# Editing a nanobody against xanthine phosphoribosyltransferase

The target is xanthine phosphoribosyltransferase from Campylobacterota, possibly a single domain of it: MVYYGYEQFVEDVKKLVRLTAEYNPDTIIAIARGGWTLGHAYASATDNRQLMSINSILYEGDQKGKQCKVFNIPELDKAKKVLLMDDIVDSGETMKEVLNHLKNKFPHIEFRIASIYYKKTAVIQPDYVLYKTDEWIEFFWEKDYLSD

The starting binder is a 125-residue nanobody: QVQLVESGGGVVQPGRSLRLSCAASGSVSNINEMGWYRQAPGKQRELVASIYSGGVFINYADSVKGRFTISRDNSKNTMYLQMNSLKPEDTAVYYCYARLIVDVEDVERPGRDYWGQGTQVTVSS

Co-folded model of the target and the binder:
Amino acid sequence: MVYYGYEQFVEDVKKLVRLTAEYNPDTIIAIARGGWTLGHAYASATDNRQLMSINSILYEGDQKGKQCKVFNIPELDKAKKVLLMDDIVDSGETMKEVLNHLKNKFPHIEFRIASIYYKKTAVIQPDYVLYKTDEWIEFFWEKDYLSD
Amino acid sequence: QVQLVESGGGVVQPGRSLRLSCAASGSVSNINEMGWYRQAPGKQRELVASIYSGGVFINYADSVKGRFTISRDNSKNTMYLQMNSLKPEDTAVYYCYARLIVDVEDVERPGRDYWGQGTQVTVSS
């Protein structure tokens, strides 16, 4: 179990901005809920008002295994280069389903994935990422305002 | 650096097949995604098919599902697009692409897509 704090996050956002600078996305889609803090910070750091989100919920356990529900897909009429952002790409199932829906619906838009962490066993890997992990990550935006 | 070379384009009649190849060379171990885009005259470039991480995830445009099959031979660093039941609307220049993973160790070399020069596919009677 690894705690991920605000001070590290500030520096990591700067790193992600540098890693993605040549791509220069015109639109940011944060994967709700885990990607919202990162997406907001990235949008602020790049002075980009085209910040959107998509909801995704991963369920265990109908008879055919894991299920992923994707909803609230935004309109992307003006987008050309989209950056999908999440805090961690763990199994990769969420990102795979989101990317499949987006590429299918918007075949003329370029999509790339950024995250802070990923697991090497993920079924899809981010295009931009800072750290590989095998541990559970406790992000400050999920941990720090919980009750004792 | 990655270099991509397409081959296999040509002129065929509707209903026939073509197989495109894309050979990758250079720093190929970091390739996250490979795939094909196409561009018809006067149209925007559009995704046709993509393949991730040695075949774990494959995505097809709706317009080609069931007719086109993407595959990858890692021993030859070559990607293929088998195009069956070709239609006049499949006429386009087909571009191979590769996208590399960029991580904290590559901060000085931000992520890049690599593109081939394109191969013409013409479907006409």
């Amino acid at each position: 179990m690894v705690y991920y704090g605000y001070e590290q996050f500030v520096e990591d956002v700067k790193k992600l901005v540098r890693l993605t600078a040549e791509y220069n996305p015109d639109t940011i889609i944060a994967i709700a809920r885990g990607g919202w803090t990162l997406g907001h910070a990235y949008a602020s750091a790049t002075d980009n008002r085209q910040l959107m989100s998509i909801n995704s919920i991963l369920y265990e356990g109908d008879q055919k295994g894991k299920q992923c529900k994707v909803f609230n897909i935004p309109e992307l009429d003006k987008a050309k280069k989209v950056l999908l952002m999440d805090d961690i790409v763990d199994s990769g199932e969420t990102m795979k389903e989101v990317l499949n829906h987006l590429k299918n619906k918007f075949p003329h838009i370029e999509f790339r994935i950024a995250s802070i962490y990923y697991k090497k066993t993920a079924v899809i890997q981010p295009d931009y990422v800072l750290y590989k992990t095998d541990e559970w990550i406790e992000f400050f935006w999920e941990k720090d305002y919980l009750s004792d | 650096q990655v270099q991509l070379v397409e081959s296999g384009g040509g002129v065929v009649q509707p209903g026939r097949s073509l197989r495109l190849s894309c050979a990758a060379s250079g720093s190929v171990s970091n390739i996250n995604e490979m795939g094909w885009y196409r561009q018809a005259p006067g149209k925007q470039r559009e995704l046709v098919a993509s393949i991730y991480s040695g075949g774990v995830f494959i995505n097809y445009a709706d317009s080609v599902k069931g007719r086109f099959t993407i595959s990858r031979d890692n021993s030859k660093n070559t990607m293929y697009l088998q195009m069956n039941s070709l239609k006049p609307e499949d006429t386009a220049v087909y571009y191979c692409y590769a996208r590399l993973i960029v991580d904290v160790e590559d901060v000085e070399r931000p992520g890049r897509d690599y593109w081939g020069q394109g191969t013409q596919v013409t479907v006409s009677s």

The site on the target takes in helical residues from Lys15 to Glu22 and from Lys96 to Asn104, a strand carrying Glu110 and Arg112, and a loop stretch from Tyr118 to Tyr131. Numbering runs sequentially along each chain, without an antibody scheme.

Every structure and binding outcome here is computed, not measured. Each variant is made from the best design so far, the incumbent, and compared with it.

## 1. E33Y

Q: The starting design has no reliable predicted pose, so the contacts of its CDR1 residue Glu33 are unknown. Gain, loss or no change from E33Y?

A: No real change is predicted. Tyr33 makes no consistent contact with the target, and the starting design stays.

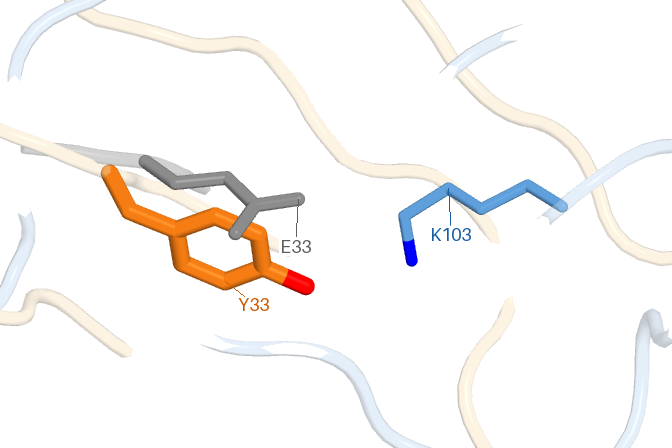
E33Y near target Lys103, with the old side chain in gray, the new one in orange and the target in blue. In every panel, a dashed line is a polar contact in that particular model; the discussion ignores those that don't recur across predictions.

## 2. V102G

Q: Binder Val102, in CDR3, also has no known partners. Does predicted binding get better or worse with V102G?

A: Worse, most likely. The variant finds no settled pose either, so contacts cannot explain the loss.

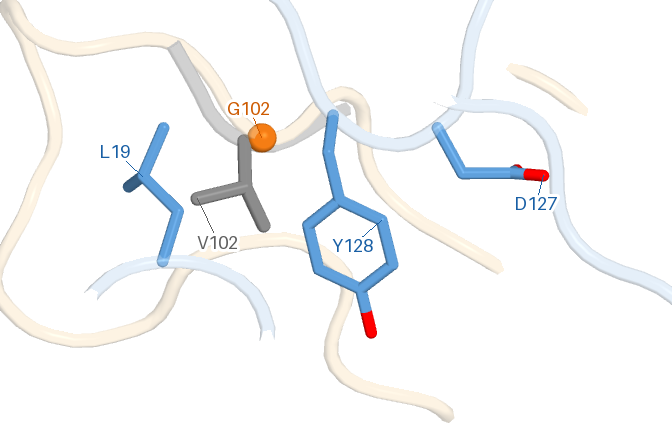
V102G beside target Leu19, Asp127 and Tyr128.

## 3. N32D+F57A

Q: This variant puts an acid in CDR1 and removes a ring from CDR2, at positions with no established contacts. Is N32D+F57A expected to keep, gain or lose binding?

A: It is likely to lose binding. The pose remains uncertain, and neither edit can be blamed separately.

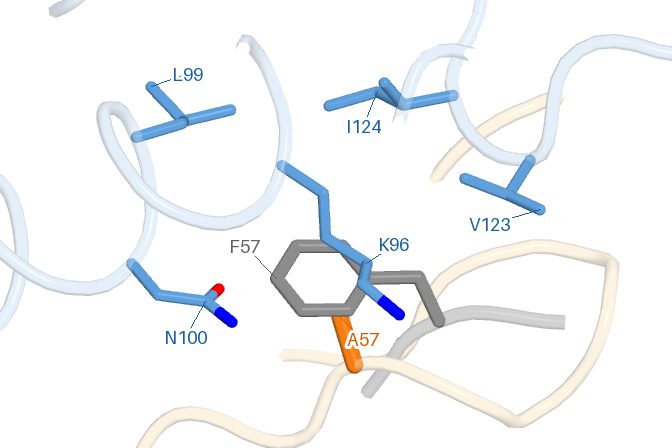
F57A among target Leu99, Asn100 and Ile124.

## 4. Y52V+R112F

Q: Binder Tyr52 in CDR2 and binder Arg112 in CDR3 likewise lack known contacts. Is Y52V+R112F predicted to be better, worse or the same as the incumbent?

A: Worse. With no dependable model of the complex, the cause stays open.

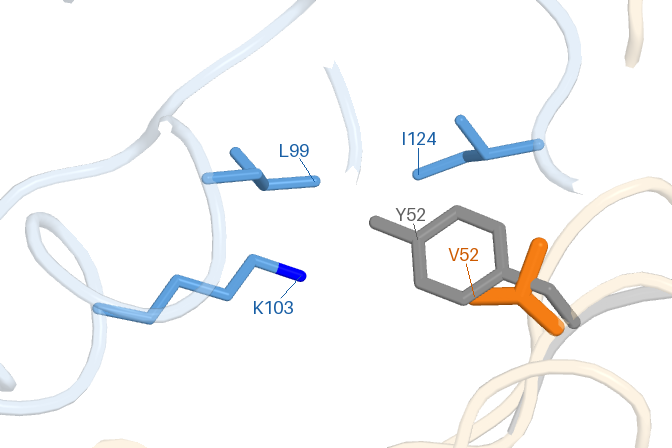
Y52V near target Leu99, Lys103 and Ile124.

## 5. N59R

Q: Binder Asn59 is a short polar residue in CDR2, with no partner assigned. Gain, loss or no change from N59R?

A: A predicted gain, and this variant becomes the incumbent. The nanobody now has a defined pose, in which Arg59 hydrogen-bonds to target Asn100 and Asn104 and lies against Lys103. Arginine's length probably lets it reach polar groups on this helix that asparagine cannot.

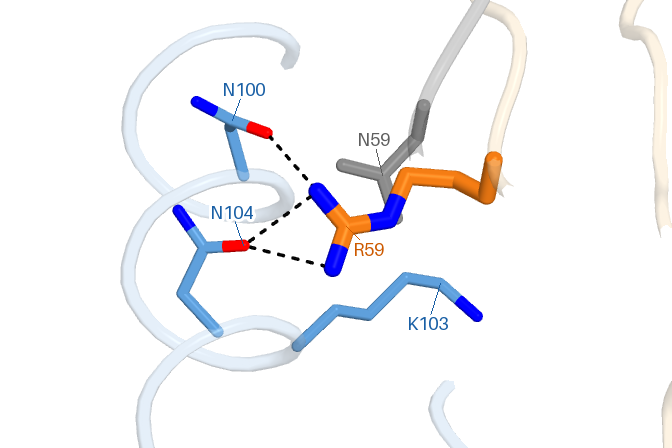
N59R with target Asn100, Lys103 and Asn104.

## 6. V102L

Q: In that pose, binder Val102 rests on target Leu19 and Tyr128, and its backbone hydrogen-bonds to those of Asp127 and Val129. Does modelled binding get better or worse with V102L?

A: Better, most likely, and the edit is carried forward. Leu102 keeps the backbone pairing and the Tyr128 contact, though not Leu19, while binder Val104 gains packing against target Tyr131.

Some contacts lapse: binder Asn32 with target Gln125, binder Tyr52 with target Leu99, and the hydrogen bond from binder Arg59 to target Asn100. Leucine may seat CDR3 better along the target loop, but this mixed exchange gives no clear explanation.

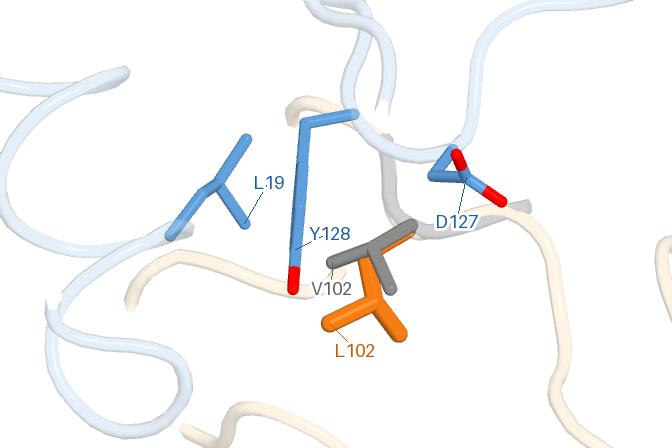
V102L beside target Leu19, Asp127 and Tyr128.

## 7. I101Y

Q: Binder Ile101, in CDR3, sits against target Gln125. Should we expect I101Y to keep, gain or lose binding?

A: It is predicted to lose a great deal, and the pose is no longer reliable. A plausible reading is that the ring is too bulky for a spot right beside the backbone pairing.

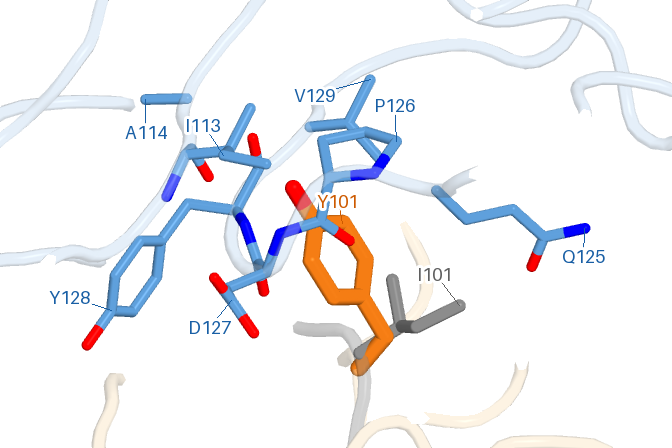
I101Y laid onto the earlier design's pose, with target Gln125, Pro126 and Asp127.

## 8. I101L+D106E

Q: Binder Ile101 contacts target Gln125, while binder Asp106, further along CDR3, only grazes target Leu19. Is I101L+D106E better, worse or the same?

A: Far worse in the prediction, with no settled pose. Both edits are chemically conservative. Position 101 may need isoleucine's particular branched shape, which would also fit the tyrosine result, but D106E could contribute.

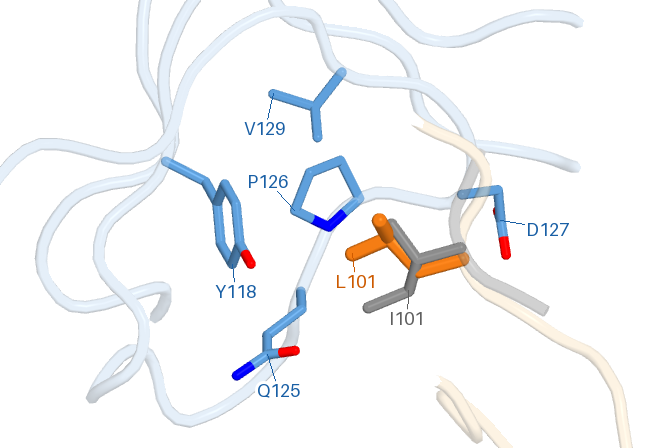
I101L near target Tyr118, Gln125 and Val129.

## 9. D106I+V107F

Q: Next to the lightly engaged Asp106, binder Val107 nestles against target Lys15, Arg18 and Leu19. Gain, loss or no change from D106I+V107F?

A: A large predicted loss, and again the pose becomes uncertain. Phenylalanine may crowd the helix, or the loop may depend on Asp106, which the previous variant also replaces.

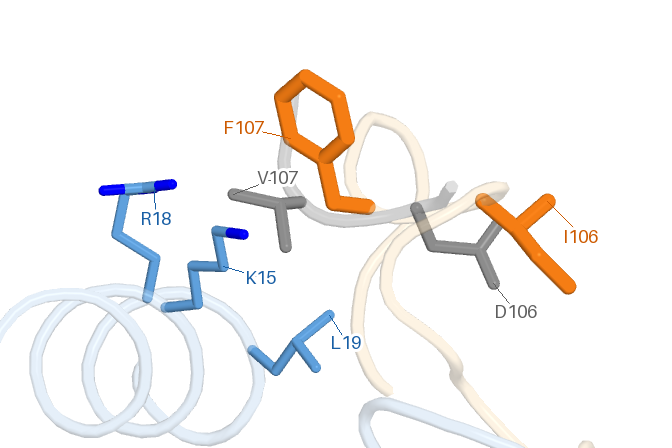
D106I+V107F beside target Lys15, Arg18 and Leu19.

## 10. V107I+R112N

Q: Binder Val107 covers that same helical patch, while binder Arg112 has no lasting target contact. Does predicted binding get better or worse with V107I+R112N?

A: Better, most likely, giving a new incumbent. Ile107 lies against target Lys15 and Arg18. Binder Asn112 hydrogen-bonds to target Arg112 and Tyr128 and also leans on that tyrosine. Hydrogen bonds register from binder Arg59 to target Asn104 and from the binder's Gly111 backbone to target Glu22, while binder Val104 leaves target Tyr131.

Removing a positive charge near the target's Arg112 may help, though neither edit is tested alone.

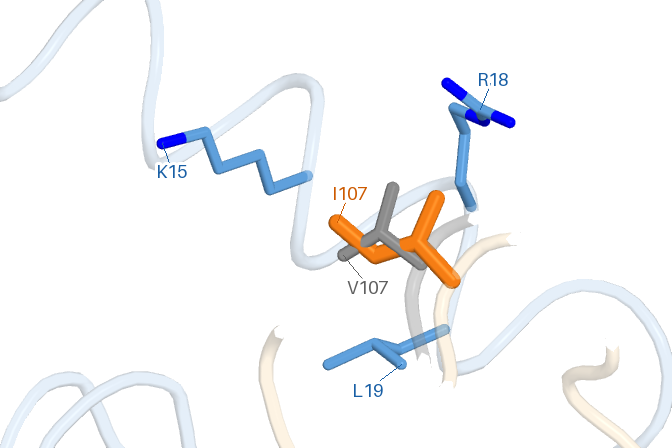
V107I with target Lys15, Arg18 and Leu19.

## 11. R59N+I107V+N112R

Q: Binder Arg59 engages target Lys103 and Asn104, and binder Ile107 and Asn112 have the contacts just described. Is R59N+I107V+N112R, which restores their starting residues, expected to keep, gain or lose binding?

A: It is likely to lose binding. Asn59 has no stable contact, and binder Arg112 merely brushes target Glu22. Val107 still covers target Lys15, Arg18 and Leu19, so the missing polar contacts at positions 59 and 112 seem the likelier cause.

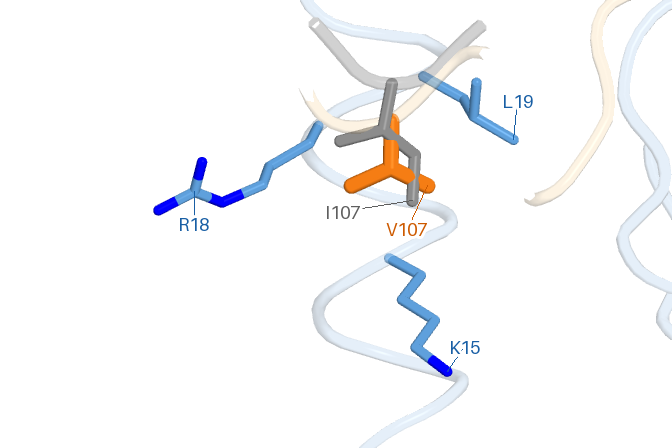
I107V with target Lys15, Arg18 and Leu19.

## 12. E33I+V104A+G111K

Q: Binder Glu33 has no regular partner, Val104 skims target Lys15, Val129 and Leu130, and the binder's Gly111 backbone hydrogen-bonds to target Glu22. Is E33I+V104A+G111K predicted to be better, worse or the same?

A: Better, and all three edits are kept. The new residues make only faint contact: Ile33 with target Asp127, Ala104 with target Val129 and Leu130, and Lys111 with target Glu22. These contacts do not explain the gain.

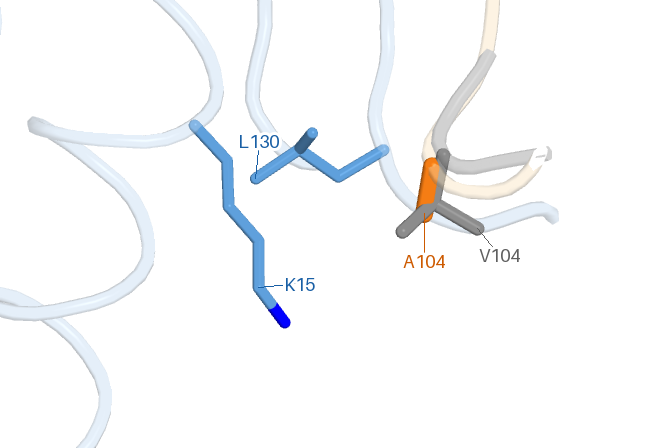
V104A near target Lys15 and Leu130.

## 13. L100A

Q: Binder Leu100, in CDR3, only just reaches target Asp127. Gain, loss or no change from L100A?

A: Essentially no change is predicted, so the incumbent keeps Leu100. Alanine makes the same marginal contact, suggesting that the larger side chain adds little to the interface.

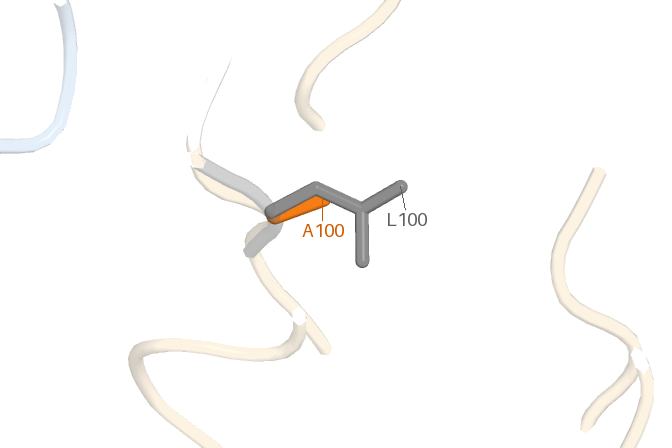
L100A, with no target residue close enough to draw.

## 14. I107D+D113P

Q: In the incumbent's CDR3, Ile107 rests on target Lys15, Arg18 and Leu19, and binder Asp113 forms a salt bridge with target Arg112. Does modelled binding get better or worse with I107D+D113P?

A: Far worse, most likely. Asp107 hardly reaches target Arg18, and Pro113 holds no contact. Binder Arg99 also loses its salt bridge to target Glu110 and its packing against Asp127, and binder Pro110 comes off target Leu19.

An acid might seem a match for Lys15 and Arg18, but their long carbon stems, together with Leu19, probably offer a hydrophobic surface. Proline also removes a charge pair and may distort the loop, so either edit could be responsible.

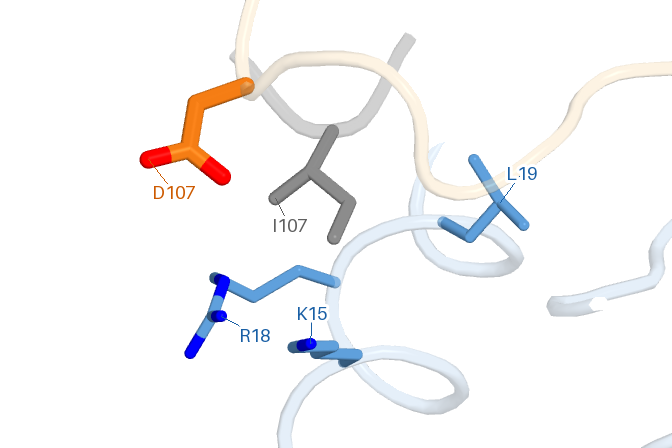
I107D beside target Lys15, Arg18 and Leu19.

## 15. V56W+F57E+D113Y

Q: In CDR2, Val56 grazes target Lys96 and Val123, and Phe57 lies among target Leu99, Asn100, Lys103 and Ile124. Binder Asp113 pairs with target Arg112. Is V56W+F57E+D113Y expected to keep, gain or lose binding?

A: A large loss is expected, despite new contacts. Trp56 packs against target Lys96, Leu99 and Ile124, and Glu57 forms a salt bridge with target Lys103. However, Tyr113 only skims target Glu110 and Arg112. Binder Asn32 loses its packing against target Gln125 and its hydrogen bond to Pro126, and binder Arg99 no longer presses on target Asp127.

The new contacts apparently cannot replace the phenyl ring's packing and the original salt bridge, although the edits' effects cannot be separated.

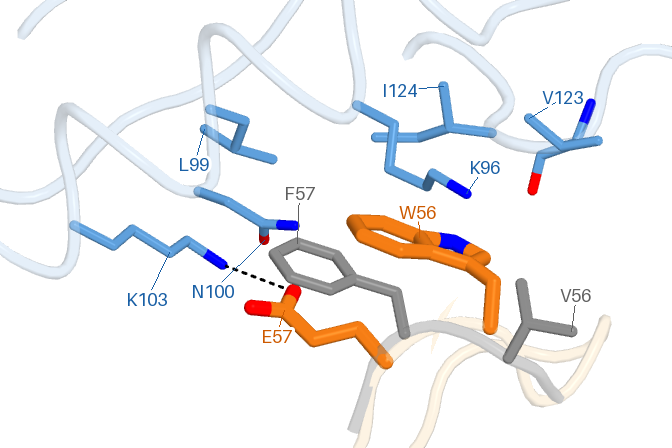
V56W+F57E among target Lys96, Leu99, Lys103 and Ile124.

## 16. N32W

Q: Binder Asn32 hydrogen-bonds to target Asp127 and to the backbone of Gln125 and Pro126, while resting against Gln125. Is N32W better, worse or the same as the incumbent?

A: It is predicted to be far worse, with no trustworthy pose. Asparagine's small amide can both donate and accept hydrogen bonds. Tryptophan probably neither fits so close to the target backbone nor reproduces that network.

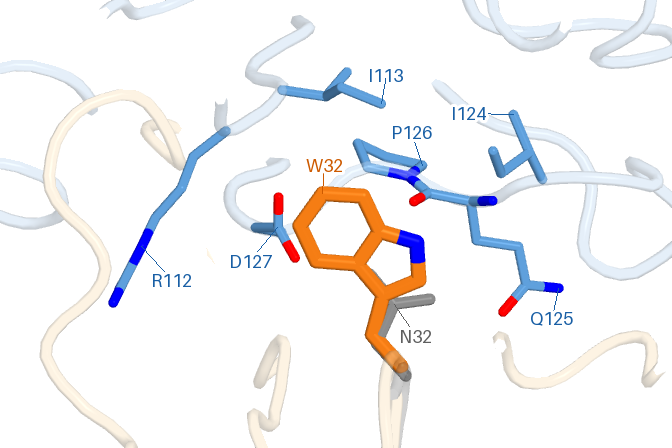
N32W laid onto the earlier design's pose, with target Gln125, Pro126 and Asp127.

## 17. D103T+N112G

Q: In CDR3, Asp103 lightly touches target Leu19, Val129 and Leu130, and binder Asn112 hydrogen-bonds to target Arg112 and Tyr128. Gain, loss or no change from D103T+N112G?

A: A predicted gain, and both edits are kept. Thr103 makes the same light contacts and Gly112 has no steady ones, but binder Ala104 gains a backbone hydrogen bond to the backbone of target Leu130.

The edits may let CDR3 extend its pairing along the target loop, though neither can take sole credit. The Asn112 hydrogen bonds appear dispensable in this combination.

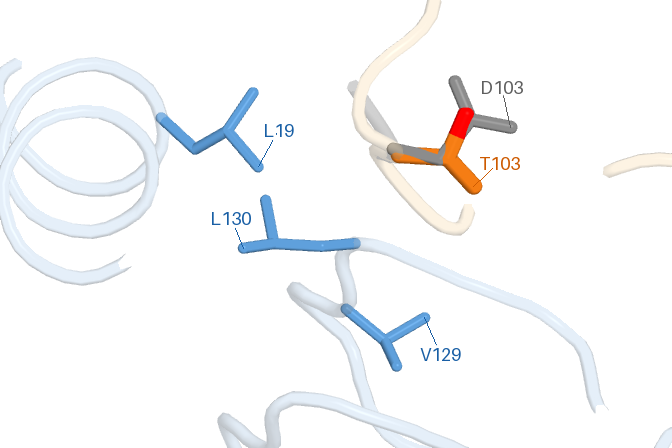
D103T near target Leu19, Val129 and Leu130.

## What this target wants

The best design overall is variant 17: QVQLVESGGGVVQPGRSLRLSCAASGSVSNINIMGWYRQAPGKQRELVASIYSGGVFIRYADSVKGRFTISRDNSKNTMYLQMNSLKPEDTAVYYCYARLILTAEDIERPKGDYWGQGTQVTVSS

Relative to the start it carries E33I+N59R+V102L+D103T+V104A+V107I+G111K+R112G. It is predicted to bind far better, with a confidently modelled interface.

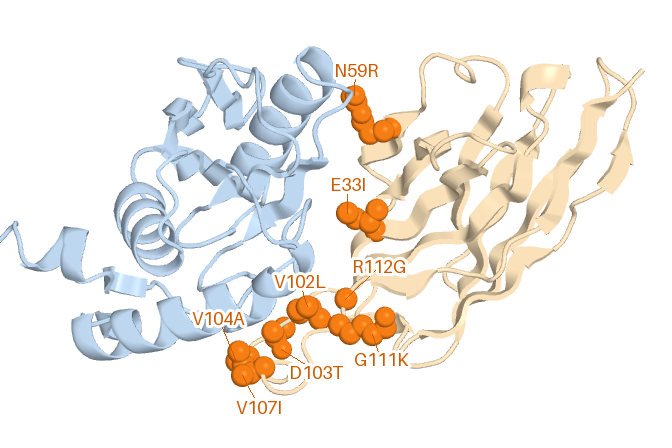
The final complex, with the target in pale blue, the binder in pale orange and side chains that differ from the start as orange spheres.

The predictions favor a CDR3 that runs backbone to backbone with the target loop, pairing binder Leu102 and Ala104 with target Asp127, Val129 and Leu130. Leucine does better than valine at 102, where it lies against target Tyr128. Moderately sized hydrophobic residues flank this pairing: Ile101 on target Gln125, Ile107 on target Lys15, Arg18 and Leu19, and Pro110 on target Leu19. Binder Arg99 adds salt bridges to target Glu110 and Asp127, and binder Asp113 to target Arg112, although each also sits near a like charge (target Arg112 and Glu22, respectively).

In the other loops, the models favor a small amide at binder position 32 to meet the target backbone. They also favor aromatic packing, from Tyr52 on target Ile124 and from Phe57 around target Leu99 and Ile124, and a long hydrogen-bond donor, Arg59, to reach target Asn104.

The predictions argue against bulky rings at binder positions 32 and 101, and against glycine at 102. Variants that replace Phe57, Asp106 or Asp113, or put an acid or a ring at 107, also fare poorly, though always alongside other edits. Charge alone is a weak guide here: beside this target's helical lysines, the favored binder places hydrophobic side chains at both 57 and 107.